# Editing a nanobody against a DUF982 protein

The starting design is a 120-residue nanobody that sits across the helices and adjoining loop of its target, a DUF982 domain-containing protein from Rhizobiaceae. All structures and binding effects here are computed and would need confirming by experiment.

Target: MDPGRWDTPVTFEEDDRGGFRTITSAEEAARALLKRWPVDDGEEFWEAQRVCLAVMQGERPAEDSRSAFLKAAAEAGVFIRDQ

Starting binder: QVQLQESGGGLVQPGGSLRLSCAASGFTSDEYLMSWVRQAPGEGREWVSSIRAADGNRFYAKSVKGRFTIARDNVKNTLYLLMDSLKSDDTAVYYCAKYAMDSGILSESWGQGTQVTVSS

Structure prediction before any mutation:
Amino acid sequence: MDPGRWDTPVTFEEDDRGGFRTITSAEEAARALLKRWPVDDGEEFWEAQRVCLAVMQGERPAEDSRSAFLKAAAEAGVFIRDQ
Amino acid sequence: QVQLQESGGGLVQPGGSLRLSCAASGFTSDEYLMSWVRQAPGEGREWVSSIRAADGNRFYAKSVKGRFTIARDNVKNTLYLLMDSLKSDDTAVYYCAKYAMDSGILSESWGQGTQVTVSS
């Protein structure tokens, strides 16, 4: 079992042109936050990075990083596609 | 190993300004975030501001937005925090931190901190 992998993927809008990206793990969430994340007030952005680090270090359940990523997406106005 | 050293703290009156510096070394990629985090006596650590290396985007906590400015000098590898309109609630030890994905390893490094005291 991959540490940091989620049971349910998250699909989010990466840009305004309808491009979507699907991620399945804390590592993929951390990379998304580090490379291209819409700029906004960043308290949930900061928390998501702390949670991803803790998950990848084996200190927290993988699903915590999924929840934290969703909160950061809401903060940034990033659209999450329903399943 | 990344080494981080903060400076520029001090005692100021309310409404005053300070500039904090963080000398940083050991960078090899653009997959990192530099942050300022503060800790008041008896409190947990509170995130203040970040700058992302890949695109230069800047992030601020609601409590400091409009008063603090984060900046980075890529030539000197120095991170700055310009603090204006300081309030007593800003009193804390301010830490510089680097959060990085390097060679598939996610890691975080912290400096020793610099004290900022705002009192009348």

Numbering is sequential along each chain, with no antibody scheme. In the binder's CDR1, Asp30 and Glu31 form salt bridges with target Lys35 and Arg31. CDR2 faces the target loop, CDR3 lays Tyr99, Met101 and Leu106 against the helices, and framework residues cover target Trp46.

## Design 1

Is changing binder Ser35 to Arg predicted to improve or worsen binding? It improves it, and this design becomes the baseline, the best so far.

The CDR1 serine only grazes target Trp46. Arginine lies against that ring, hydrogen-bonds to target Gln49 and forms a salt bridge with target Asp40, so its reach and polar tip probably both help. Binder Ser50 also gains a hydrogen bond to target Asp40.

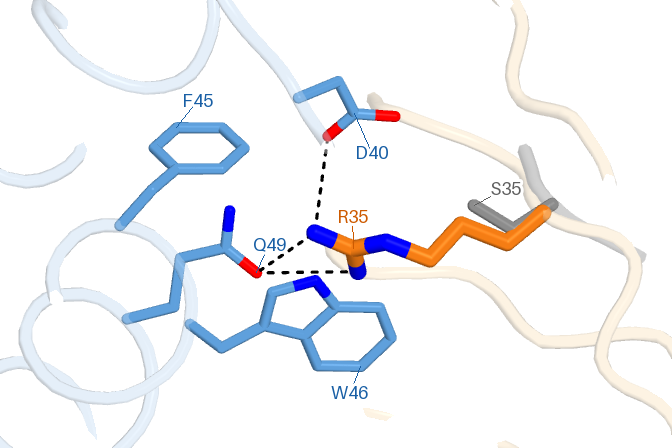
Ser35 to Arg, with the old binder overlaid on the new pose, shows the old side chain in gray, the new in orange, and target Asp40, Trp46 and Gln49 in blue. Each close-up shows one of several predicted models, with close polar atoms joined by dashes; the discussion ignores those that don't recur across predictions.

## Design 2

Do binder edits Glu31 to Gln and Leu106 to Asp strengthen or weaken the modelled complex? They weaken it greatly, so the baseline stays.

The variant cannot be placed reliably. In the baseline, Glu31 pairs with target Arg31, while Leu106 covers target Ala30, Cys52, Leu53 and Met56. Losing a salt bridge and putting a charge on a nonpolar patch could both be costly.

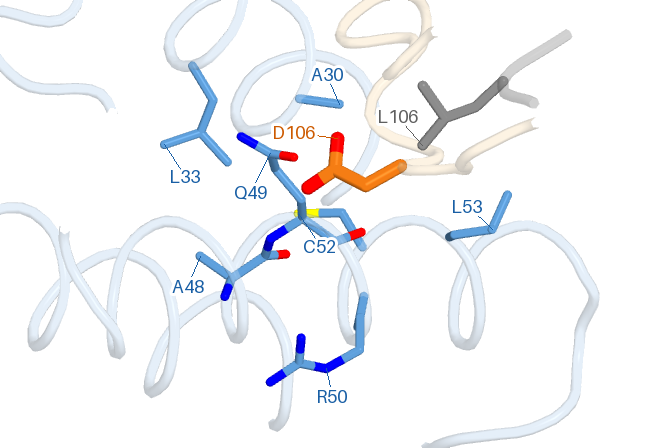
Leu106 to Asp is overlaid on the earlier pose, near target Ala30, Cys52 and Leu53.

## Design 3

Does changing binder Tyr99 to Phe improve complementarity at the interface? No, predicted binding worsens, and tyrosine stays.

Either CDR3 ring rests on target Leu34 and Gln49, but phenylalanine lacks the hydroxyl that bonds to the Gln49 backbone. That missing bond is the likely cost.

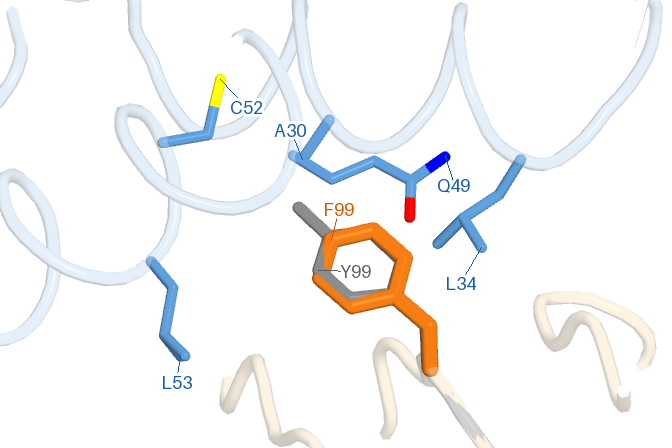
Tyr99 to Phe appears beside target Leu34 and Gln49.

## Design 4

Can you tell whether changing binder Phe59 to His improves or worsens predicted binding? It improves it, and His59 joins the baseline.

Histidine keeps this CDR2 position against target Asp40 and adds a hydrogen bond, which plausibly suits a carboxylate better than a nonpolar ring does. Binder Arg52 also rearranges its bonds to the target backbone and gains a salt bridge with the same aspartate.

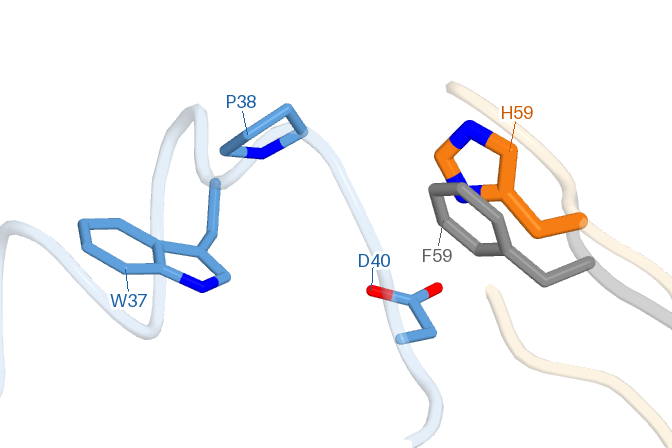
Phe59 to His is shown with target Trp37, Pro38 and Asp40.

## Design 5

Do binder edits Leu106 to Ile and Glu108 to Ala strengthen or weaken the predicted complex? They weaken it sharply, and neither is kept.

No dependable pose emerges. In the baseline, Glu108 only brushes target Leu53, whereas Leu106 covers the nonpolar patch around it. Isoleucine branches closer to the backbone and may fit poorly, though the lost charge could also matter.

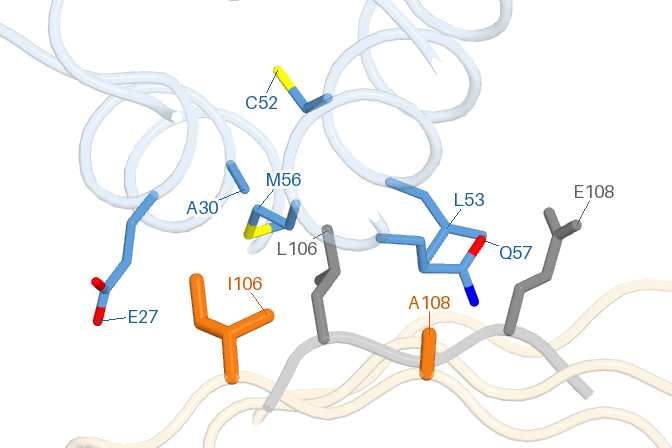
Leu106 to Ile and Glu108 to Ala appear with target Cys52, Leu53 and Met56.

## Design 6

Do binder edits Leu33 to Thr and Arg35 to Asn improve the fit to the target? No, computed binding is far worse, and the baseline holds.

Threonine keeps leucine's contact with target Phe45 and adds a hydrogen bond to target Gln49. Asparagine, however, scarcely reaches target Trp46 and Gln49, both of which arginine engages. The shorter reach may explain the drop, but the two effects are not separated.

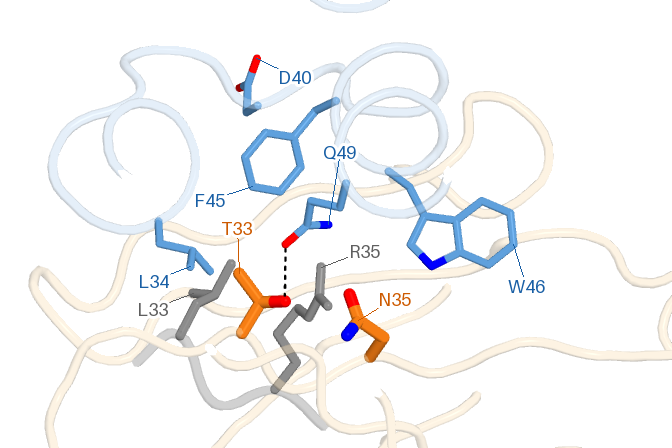
Leu33 to Thr and Arg35 to Asn are drawn with target Phe45, Trp46 and Gln49.

## Design 7

Is changing binder Tyr99 to Asp expected to improve or worsen binding? It worsens it greatly, and the edit is dropped.

The variant's position is uncertain. Aspartate probably cannot replace the ring's packing against target Leu34 and Gln49, and it lacks the hydroxyl that bonds to the target backbone.

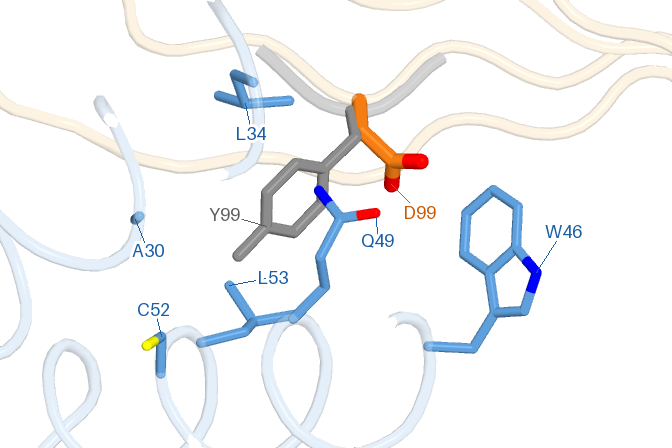
Tyr99 to Asp is shown near target Leu34, Gln49 and Leu53.

## Design 8

Does changing binder Arg52 to Phe strengthen or weaken the modelled complex? It weakens it severely, so arginine remains.

From CDR2, arginine bonds to the backbone of target Leu33 and Leu34 and pairs with target Asp40. Phenylalanine's side chain can do neither, a likely cause, although there is no trustworthy pose to inspect.

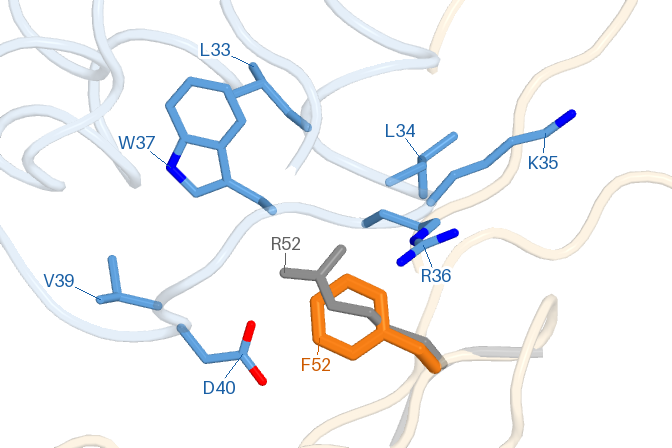
Arg52 to Phe is overlaid on the earlier pose, beside target Leu33, Leu34 and Asp40.

## Design 9

Does changing binder Gly104 to Lys improve complementarity? No, predicted binding is much worse, and glycine stays.

The CDR3 glycine skims target Glu27, Arg31 and Met56. Lysine rests against that glutamate, and the backbone of binder Ser103 gains a hydrogen bond to target Arg31. These contacts do not explain the loss; perhaps the loop needs glycine's flexibility.

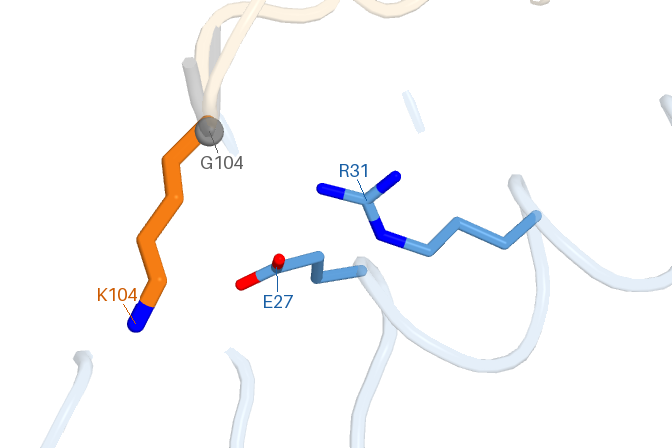
Gly104 to Lys appears with target Glu27 and Arg31.

## Design 10

Can you tell whether binder edits Ala54 to Asp and Met101 to Tyr improve or worsen predicted binding? They improve it, and both enter the baseline.

In CDR2, Asp54 keeps alanine's contact with target Lys35 and adds a hydrogen bond to the backbone of target Arg36. In CDR3, Tyr101 gives up target Met56, stays against target Glu27 and Arg31, and hydrogen-bonds to the glutamate. Either new bond, or both, could account for the gain.

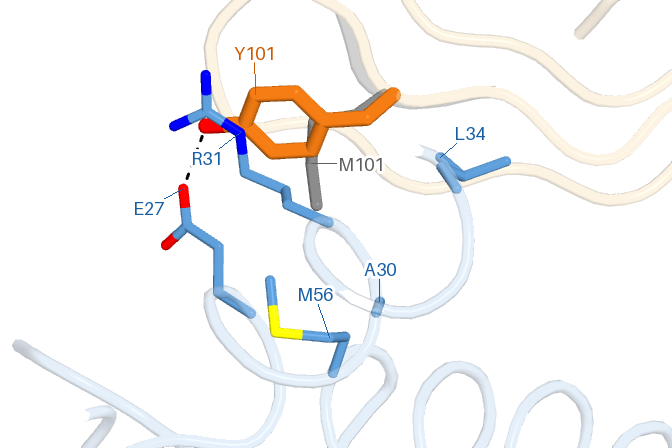
Met101 to Tyr is drawn with target Glu27, Arg31 and Met56.

## Design 11

Does returning binder Arg35 to Ser strengthen or weaken the computed complex? It weakens it greatly, and the baseline stands.

Serine loses the bond to target Gln49 and most of the contact with target Trp46, while binder Trp47 and Ser50 let go of target Asp40. As in design 1, arginine seems to support its neighbours' contacts too.

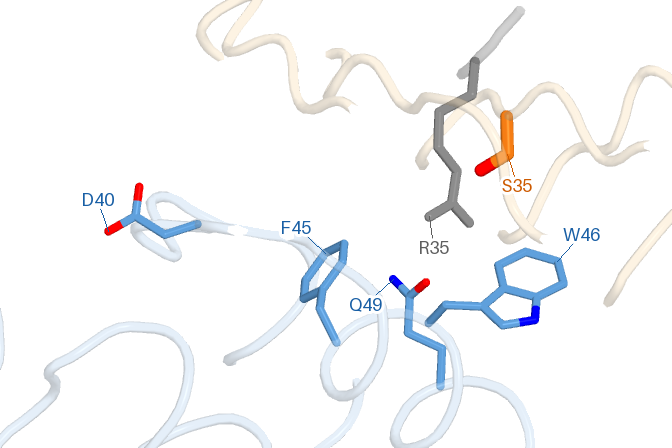
Arg35 to Ser is shown with target Asp40, Trp46 and Gln49.

## Design 12

Do binder edits Arg52 to Pro and Tyr101 to Phe make the interface more complementary? No, modelled binding falls steeply, and both are discarded.

The binder shifts. Proline loses arginine's bonds to the target backbone and its salt bridge with target Asp40. Phenylalanine gains contact with target Ala30 and Leu34 but loses the hydrogen bond to target Glu27. The added packing apparently cannot offset these polar losses.

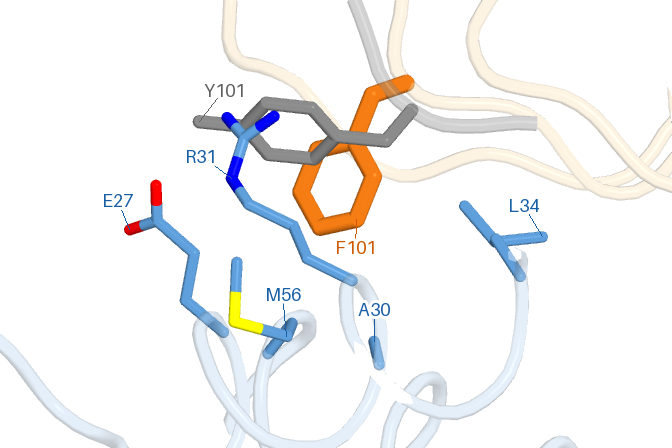
Tyr101 to Phe appears among target Glu27, Ala30, Arg31 and Leu34.

## Design 13

Is changing binder Arg35 to Tyr predicted to improve or worsen binding? It worsens it, so arginine is retained.

Tyrosine still lies against target Trp46 but makes no hydrogen bond to target Gln49. The preserved packing may be why it costs less than serine does.

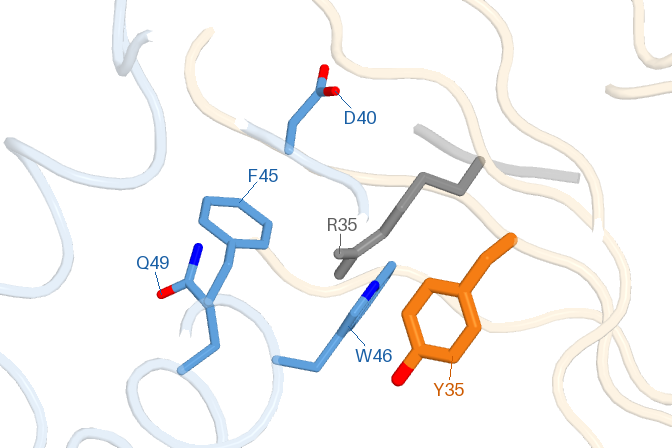
Arg35 to Tyr is drawn beside target Trp46 and Gln49.

## Design 14

Does changing binder Tyr99 to Ile strengthen or weaken the predicted complex? It weakens it greatly, and the baseline is unchanged.

Isoleucine still touches target Leu34 and Gln49 but loses the backbone bond and the contact with target Ala30. Given phenylalanine's milder penalty on an earlier baseline, both ring and hydroxyl appear to contribute.

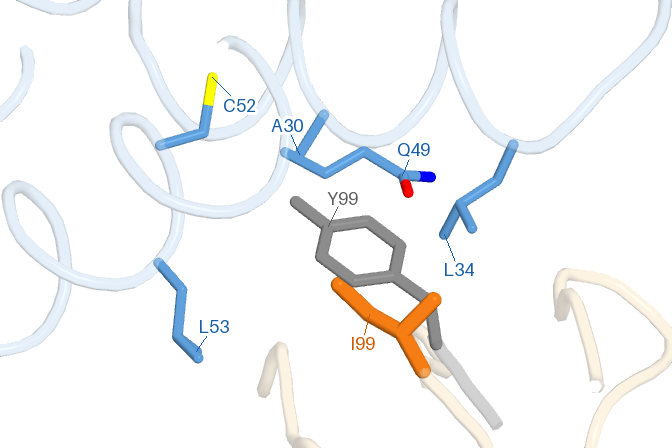
Tyr99 to Ile is shown with target Ala30, Leu34 and Gln49.

## Design 15

Do binder edits Tyr101 to Leu and Leu106 to Arg improve complementarity? No, binding is expected to be far worse, and neither carries forward.

The modelling leaves the binder's placement unresolved. Leucine cannot reproduce tyrosine's bond to target Glu27, and arginine brings bulk and charge to the nonpolar patch around target Leu53. Either could be responsible.

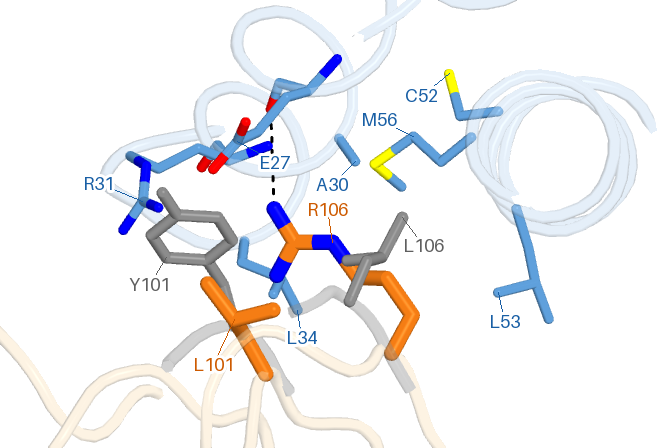
Tyr101 to Leu and Leu106 to Arg appear with target Glu27, Arg31, Leu53 and Met56.

## Design 16

Can you tell whether changing binder Arg52 to Ser improves or worsens computed binding? It worsens it greatly, and arginine stays.

Arginine bonds to the backbone of target Leu33, Leu34 and Val39 and pairs with target Asp40. Serine merely grazes target Leu34, and the binder moves, losing contacts made by its Ser50 and Asp54. This suggests that arginine anchors CDR2.

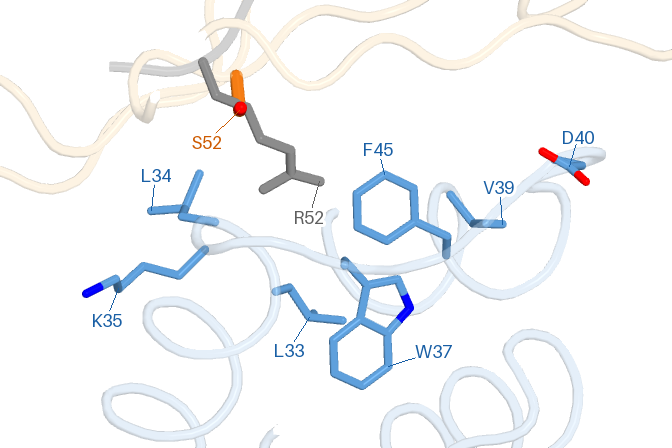
Arg52 to Ser is drawn with target Leu33, Leu34, Val39 and Asp40.

## What this target wants from a binder

Design 10 is the best overall, with far better predicted binding than the start. It carries Ser35 to Arg, Ala54 to Asp, Phe59 to His and Met101 to Tyr.

Final binder: QVQLQESGGGLVQPGGSLRLSCAASGFTSDEYLMRWVRQAPGEGREWVSSIRADDGNRHYAKSVKGRFTIARDNVKNTLYLLMDSLKSDDTAVYYCAKYAYDSGILSESWGQGTQVTVSS

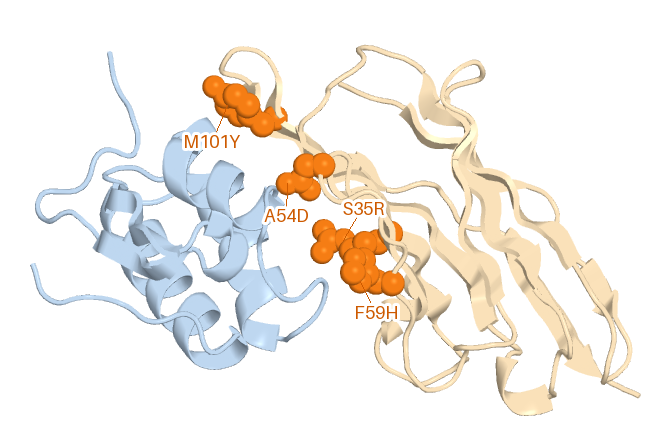
The final complex shows the target in pale blue, the binder in pale orange and the side chains changed from the start as orange spheres.

Around the target loop, the predictions favor hydrogen-bond donors: binder Ser50, Arg52 and His59 converge on target Asp40, with Arg52 also holding the target backbone. At binder position 35 they favor arginine, long enough to lie against target Trp46 and bond to target Gln49.

On the helices, they favor a ring with a hydroxyl at binder position 99 and leucine at 106, over target Ala30, Cys52, Leu53 and Met56, although that leucine is only ever edited alongside another residue. Binder Asp54 and Tyr101 add hydrogen bonds and are favored as a pair.

The predictions argue against shortening either binder arginine or swapping it for a ring, stripping Tyr99 of its hydroxyl or ring, putting lysine in place of Gly104 and, more tentatively, placing a charge on the target's nonpolar patch.